User: These are the two sequences I'm starting from.
Target, a DUF4440 domain-containing protein from Bacteroidota: MSSIILNEQKILDIENQLREAMQKSDVGILDQLLHDDLLFVLSDGEVITKEMDLETHRSGNLVLEEITSSIDSVKQIGENVVVTLSSKIKGKMLEQNFEGNFRYLRVWKMFDGQLKVIAGSCVAI
Binder, a 94-residue minibinder, as the first parent sequence: GEEEDEEVLSEKIEEIKAYATLYLVFLLASNIDEGKDLDSISDEQIDKIVEVVRKKFEKEGVELSEEEYKEIVRKVYKKTRDKFKKIVEIRENR
Where does the binder sit?

Advisor: Mostly along its first helix. There, A18, Y19 and L22 lie near the target's M52, I48 and T56, while T21 hydrogen-bonds to the target's D44. Further along, Y23, F26 and L27 meet a greasier patch that includes the target's L62, M93, F98 and F102. Helix 2 adds lighter contacts around the target's L94 and Q96. Helix 3 brings K79 to the target's E46 in a salt bridge, and T80 and K83 to D44. The structures are computer models, and whether each change helps or hurts binding is likewise a computed prediction that no experiment has checked.

User: Round 1 is A18D, in the middle of helix 1. What happens when that small alanine becomes an acid?

Advisor: The predicted effect is negative, so A18 stays in the parent sequence. A18 rests against the target's M52. The model gives D18 no reliable position, so its new contacts can't be read. A likely reason is that a charged group is a poor partner for the nonpolar M52.

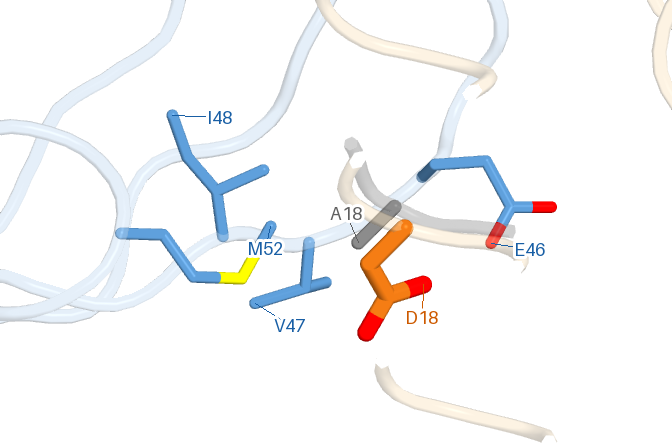
A18D with target residues E46, V47, I48 and M52; the old side chain is gray, the new one orange and the target's residues blue. Each close-up shows one of several predicted models, with close polar atoms joined by dashes; the description keeps to bonds found in a majority of the models.

User: Next is Q45K, at the start of helix 2. Does a positive charge change anything there?

Advisor: No clear change is predicted, and the parent sequence keeps Q45. The glutamine hydrogen-bonds to the target's Q96; the lysine loses that bond but still lies against the same residue. One polar contact seems to have stood in for another.

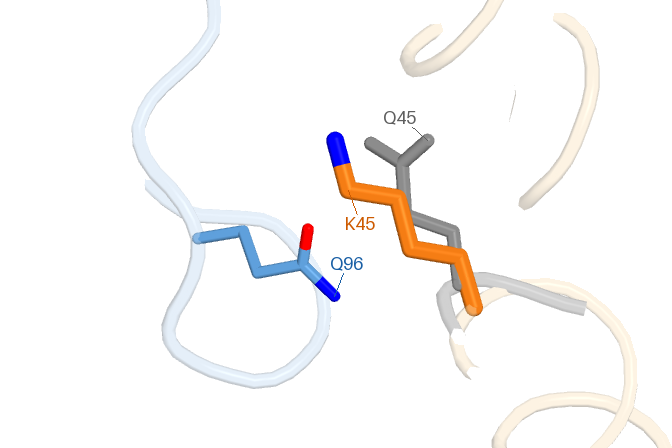
Q45K beside target residue Q96.

User: What about K56F, further along helix 2, which trades a lysine for an aromatic ring?

Advisor: This replacement is predicted to stabilize the complex, and F56 enters the parent sequence. K56 has only a marginal contact with the target's E55, whereas F56 lies firmly against it. Around it, V52 picks up the target's N61, while Y19 lets go of E55 and I49 of L94. The gain may come from the ring's larger surface, though the contacts as a whole shift only modestly.

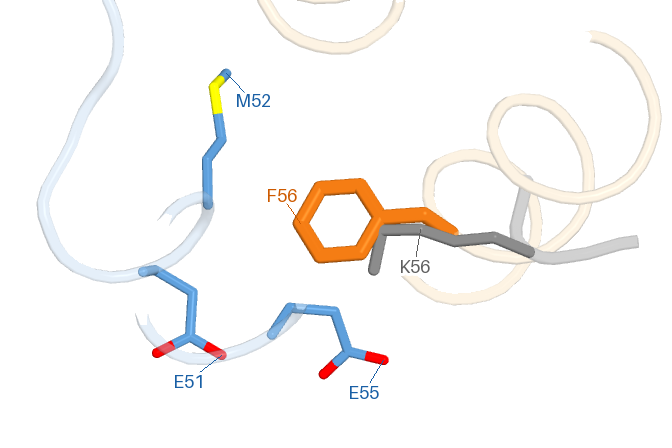
K56F with target residues E51, M52 and E55.

User: Round 4 returns to position 18 with A18R, a long, positively charged side chain. How does it do?

Advisor: It is predicted to destabilize the complex, and A18 remains. R18 reaches the target's E46 and V47 but gives up M52. Elsewhere, V25 gains the target's L42, and the binder's E14 no longer sits close to the like-charged E46. Even with an acid nearby, the arginine doesn't pay off; as with D18, a charged side chain probably suits the spot beside M52 less well than a small, nonpolar one.

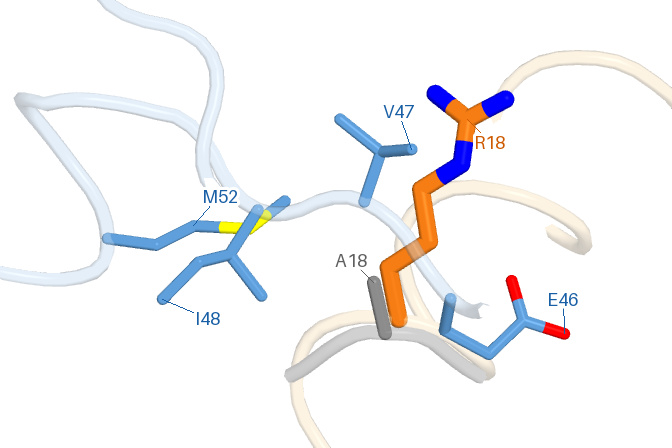
A18R with target residues E46, V47, I48 and M52.

User: Now two replacements together on helix 1: T21I/F26T. One makes a polar site greasy, the other a greasy site polar. What is the result?

Advisor: The predicted effect is strongly negative, and neither is kept. T21 hydrogen-bonds to the target's D44 and also touches L42 and E46; F26 sits among the target's L62, F98 and F102. Neither new side chain has a dependable position in the model. Both swaps plausibly mismatch their surroundings, but the pair can't show which one does more of the damage.

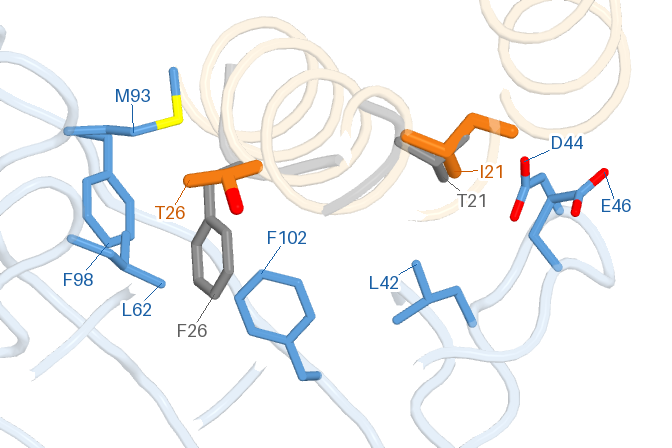
T21I/F26T with target residues L42, D44, E46, L62, M93, F98 and F102.

User: F57R puts an arginine right after the new F56. Does it help?

Advisor: No, it is predicted to weaken binding, and F57 stays. On paper the contacts look favorable: F57 only grazes the target's M52, while R57 forms a salt bridge with the target's E55, and Y19 gains a hydrogen bond to E55 as well. K83 does lose its hydrogen bond to the backbone of D44. The contacts don't explain the result, which is a useful warning that a new salt bridge doesn't guarantee a better design.

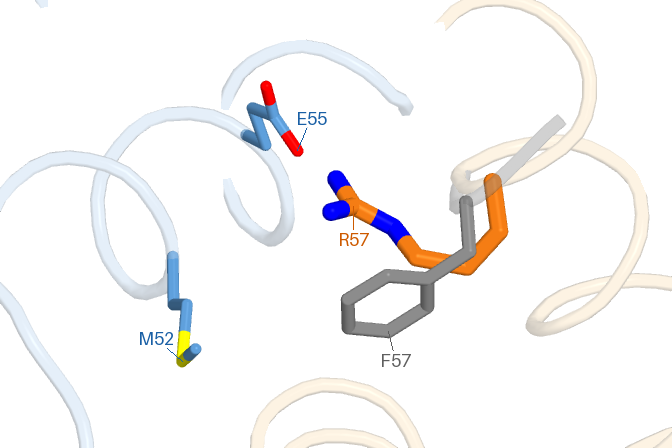
F57R with target residues M52 and E55.

User: Round 7 is T21N on helix 1, one polar side chain for another. Is it an even trade?

Advisor: Not by the prediction: the effect is negative, and T21 is retained. N21 keeps the hydrogen bond to the target's D44 and the contact with E46, but no longer touches L42. Away from the site, R91 loses its hydrogen bond to the backbone of the target's I125. Asparagine's greater bulk may fit less easily here, although the contacts alone don't settle it.

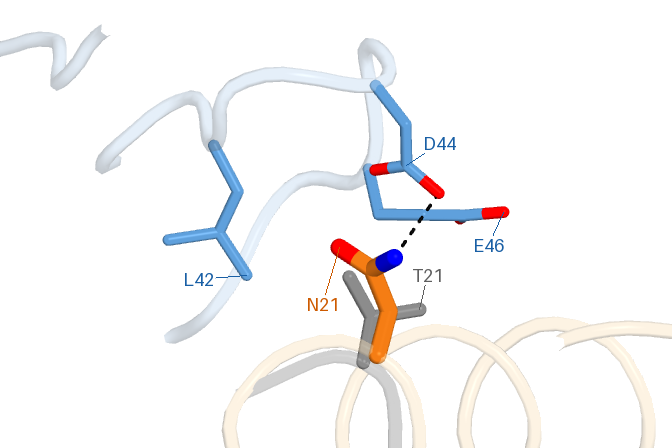
T21N with target residues L42, D44 and E46.

User: And A29L/F57Y, a bigger side chain on helix 1 plus a hydroxyl added to the ring on helix 2?

Advisor: The pair is predicted to destabilize the complex, so the parent sequence is unchanged. L29 touches more of the target than A29 did, adding F98 and G100 to F102, while Y57 grazes M52 much as F57 does. F26 also gains M93. However, S30 moves its hydrogen bond from the backbone of E99 to that of N97, and T80 loses D44 altogether. The bulkier leucine may disturb its neighbors, but with two changes made at once that remains a guess.

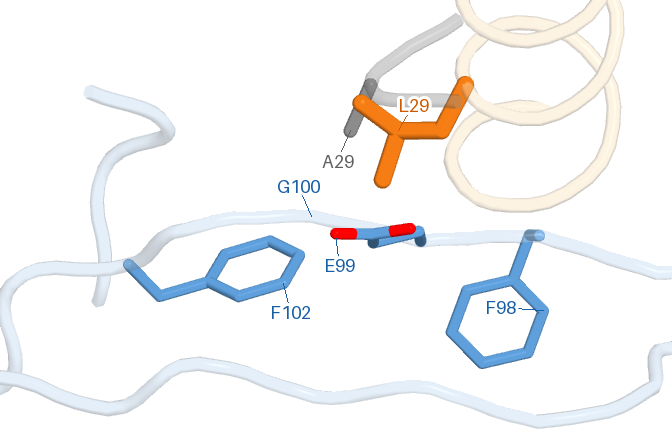
A29L with target residues F98, E99, G100 and F102, from the round that also includes F57Y.

User: Y23S/F26Y is another helix 1 pair: one ring removed, one given a hydroxyl. Which way does it go?

Advisor: Neither way; binding is predicted to be about the same, and the parent sequence stands. Y23 touches the target's T56, N61 and M93 and hydrogen-bonds to N61, whereas S23 keeps only M93. Y26 holds on to L62, F98 and F102 and adds M93. L22 gains L42 and L27 gains Q96, while D33, V52 and K83 each lose a contact. Gains and losses may roughly cancel, but the pair can't say what each replacement does alone.

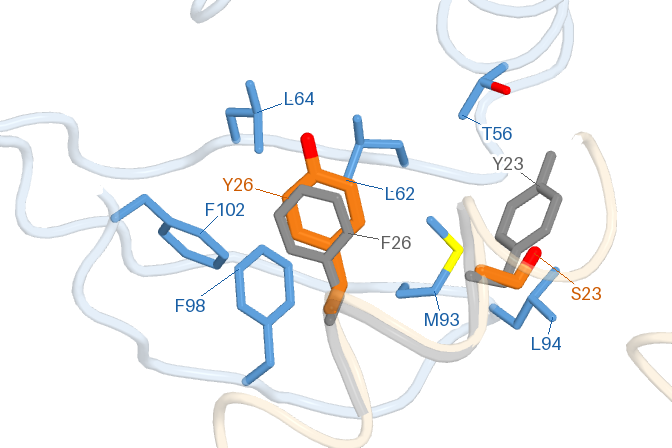
Y23S/F26Y with target residues T56, L62, L64, M93, L94, F98 and F102.

User: Next comes E15A/Y19D, also on helix 1. It removes one acid and replaces a tyrosine with another. What follows?

Advisor: A large predicted loss of binding, and both replacements are dropped. E15 and Y19 both lie against the target's M52, and neither A15 nor D19 settles into a position the model supports. Losing the tyrosine's broad aromatic surface is a plausible cause, but E15A came with it, so the blame can't be assigned.

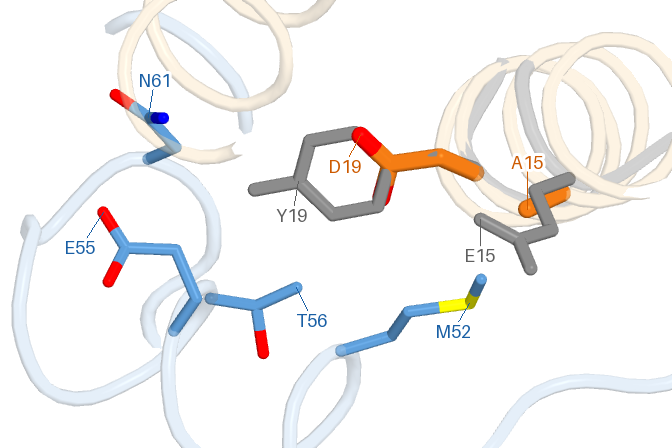
E15A/Y19D with target residues M52, E55, T56 and N61.

User: I87T is on helix 3, making a greasy residue smaller and more polar. Does the complex notice?

Advisor: Hardly: the predicted effect is neutral, and I87 stays. The isoleucine makes only slight contact with the target's A124, and the threonine makes no lasting one. R91 also loses its hydrogen bond to the backbone of I125. There was probably little contact at position 87 to lose.

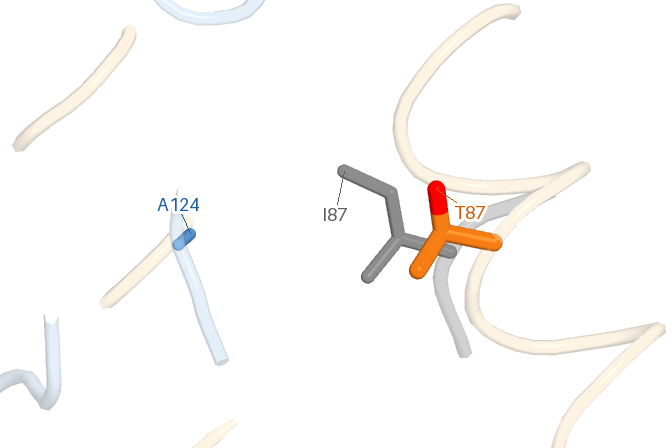
I87T near target residue A124.

User: Then R91H, close to the end of helix 3. What does the ring do in place of the arginine?

Advisor: It leaves predicted binding essentially unchanged, and R91 is kept. R91 touches the target's I125 and hydrogen-bonds to its backbone; H91 keeps the touch without the bond. Q45 moves closer to the target's Q96. That hydrogen bond seems to contribute little by itself.

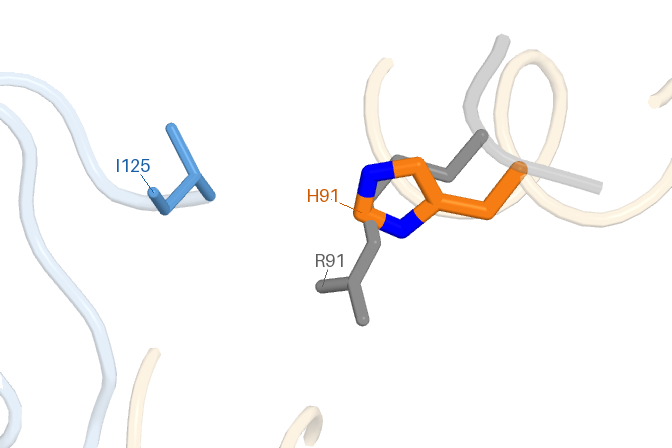
R91H beside target residue I125.

User: Round 13 combines Y23M on helix 1 with K83A on helix 3. How does this pair fare?

Advisor: It is predicted to stabilize the complex, and both replacements join the parent sequence. M23 gives up Y23's contacts with the target's T56 and N61, including the hydrogen bond, but keeps M93 and adds L94. A83 loses K83's hydrogen bond to the backbone of D44 yet still touches that residue. Nearby, L22 gains L42, F26 gains M93 and L27 gains Q96, while S30, D33 and V52 each lose a contact. Methionine's nonpolar side chain may suit M93 and L94 well, but the two replacements were never separated.

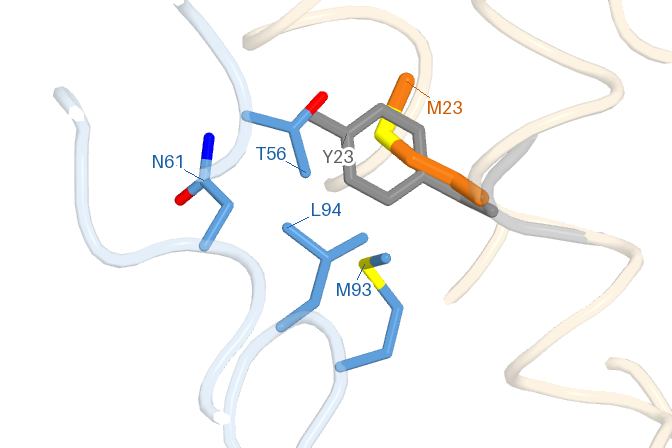
Y23M with target residues T56, N61, M93 and L94, from the round that also includes K83A.

User: Back to position 21 with T21S, which simply trims a methyl group. What does that do?

Advisor: The predicted effect is positive, and S21 enters the parent sequence. The serine keeps the hydrogen bond to the target's D44 and the contact with E46, but drops L42. N21 had much the same contacts and did worse, so contacts alone can't explain the difference. Size might: the smaller hydroxyl side chain is favored over the bulkier amide.

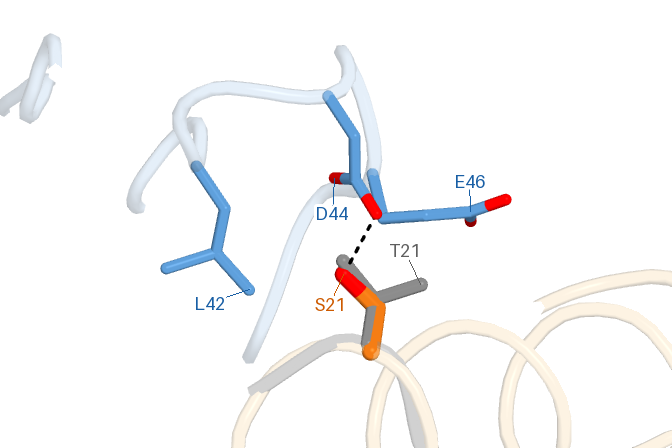
T21S with target residues L42, D44 and E46.

User: Q45M revisits helix 2 with a longer, greasier side chain. Is it an improvement?

Advisor: No meaningful change is predicted, and Q45 stays. In the current parent sequence Q45 has little contact with the target's Q96; M45 lies against both Q96 and L94. At the same time, M23 loses L94, so one contact may simply have replaced another.

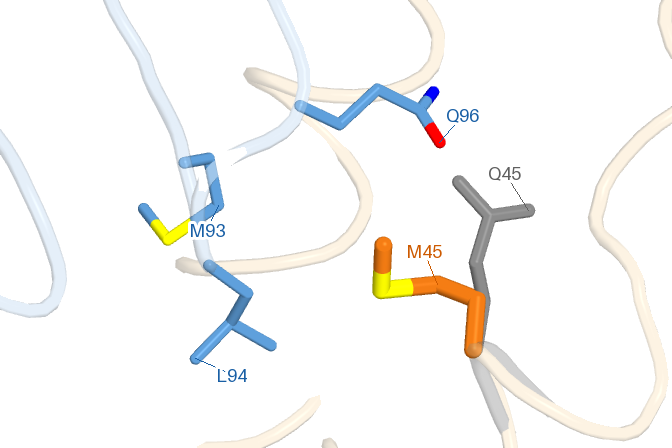
Q45M with target residues M93, L94 and Q96.

User: And G1S/E2K, at the very start of the chain?

Advisor: Predicted binding stays about level, and neither replacement is adopted. None of the four side chains, old or new, has a lasting contact with the target. A neutral outcome fits positions that lie away from the interface.

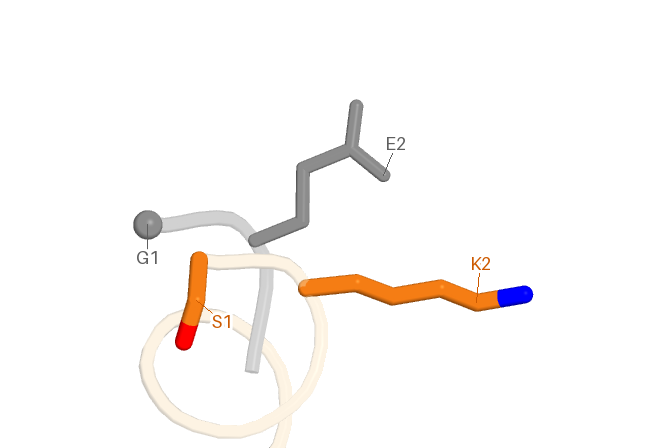
G1S/E2K at the start of the binder, with no target residue close enough to be drawn.

User: Which sequence is best overall, and how does it compare with the start?

Advisor: The best is the parent sequence carrying K56F, Y23M, K83A and T21S.
Best design: GEEEDEEVLSEKIEEIKAYASLMLVFLLASNIDEGKDLDSISDEQIDKIVEVVRKFFEKEGVELSEEEYKEIVRKVYKKTRDAFKKIVEIRENR
Its predicted binding is far better than the starting design's, and the model is confident about the interface. S21 holds the target's D44, M23 meets M93 and L94, F56 lies against E55, and A83 still touches D44.

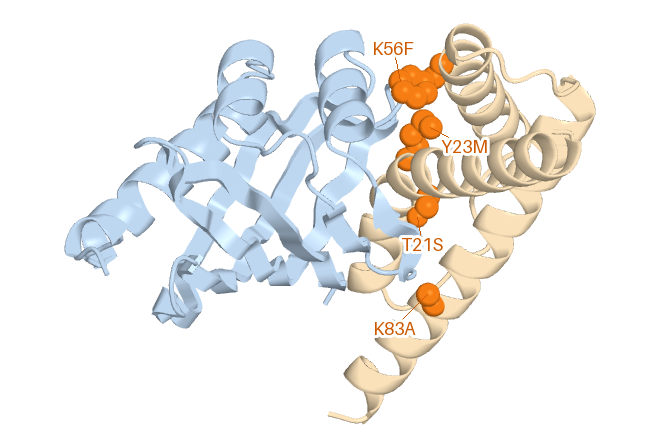
The whole final complex, with the target pale blue, the binder pale orange and the side chains that differ from the start shown as orange spheres.

User: So what does this target want from a binder?

Advisor: The predictions favor a first helix that does most of the work. Beside the target's M52, position 18 should be small and uncharged, since both an acid and a base are predicted to hurt. Y19 and E15 are best left alone, although they were only tested together. Facing D44, position 21 calls for a small hydroxyl side chain: serine is favored over threonine, and threonine over asparagine.

Near L62, M93, F98 and F102, an aromatic residue at position 26 looks wise, and methionine at 23 is promising; both lessons come from paired replacements and keep that doubt. The same goes for keeping position 29 small.

On helix 2, an aromatic at 56 is favored against E55, while F57 should not become arginine, even for a salt bridge. On helix 3, K79 pairs with E46 and T80 hydrogen-bonds to D44; neither was varied, but both are sensible to keep. Positions 45, 87 and 91 tolerated the changes tried, so they offer room for other needs.

Above all, avoid putting charge against M52, and don't judge a replacement by the number of contacts it adds.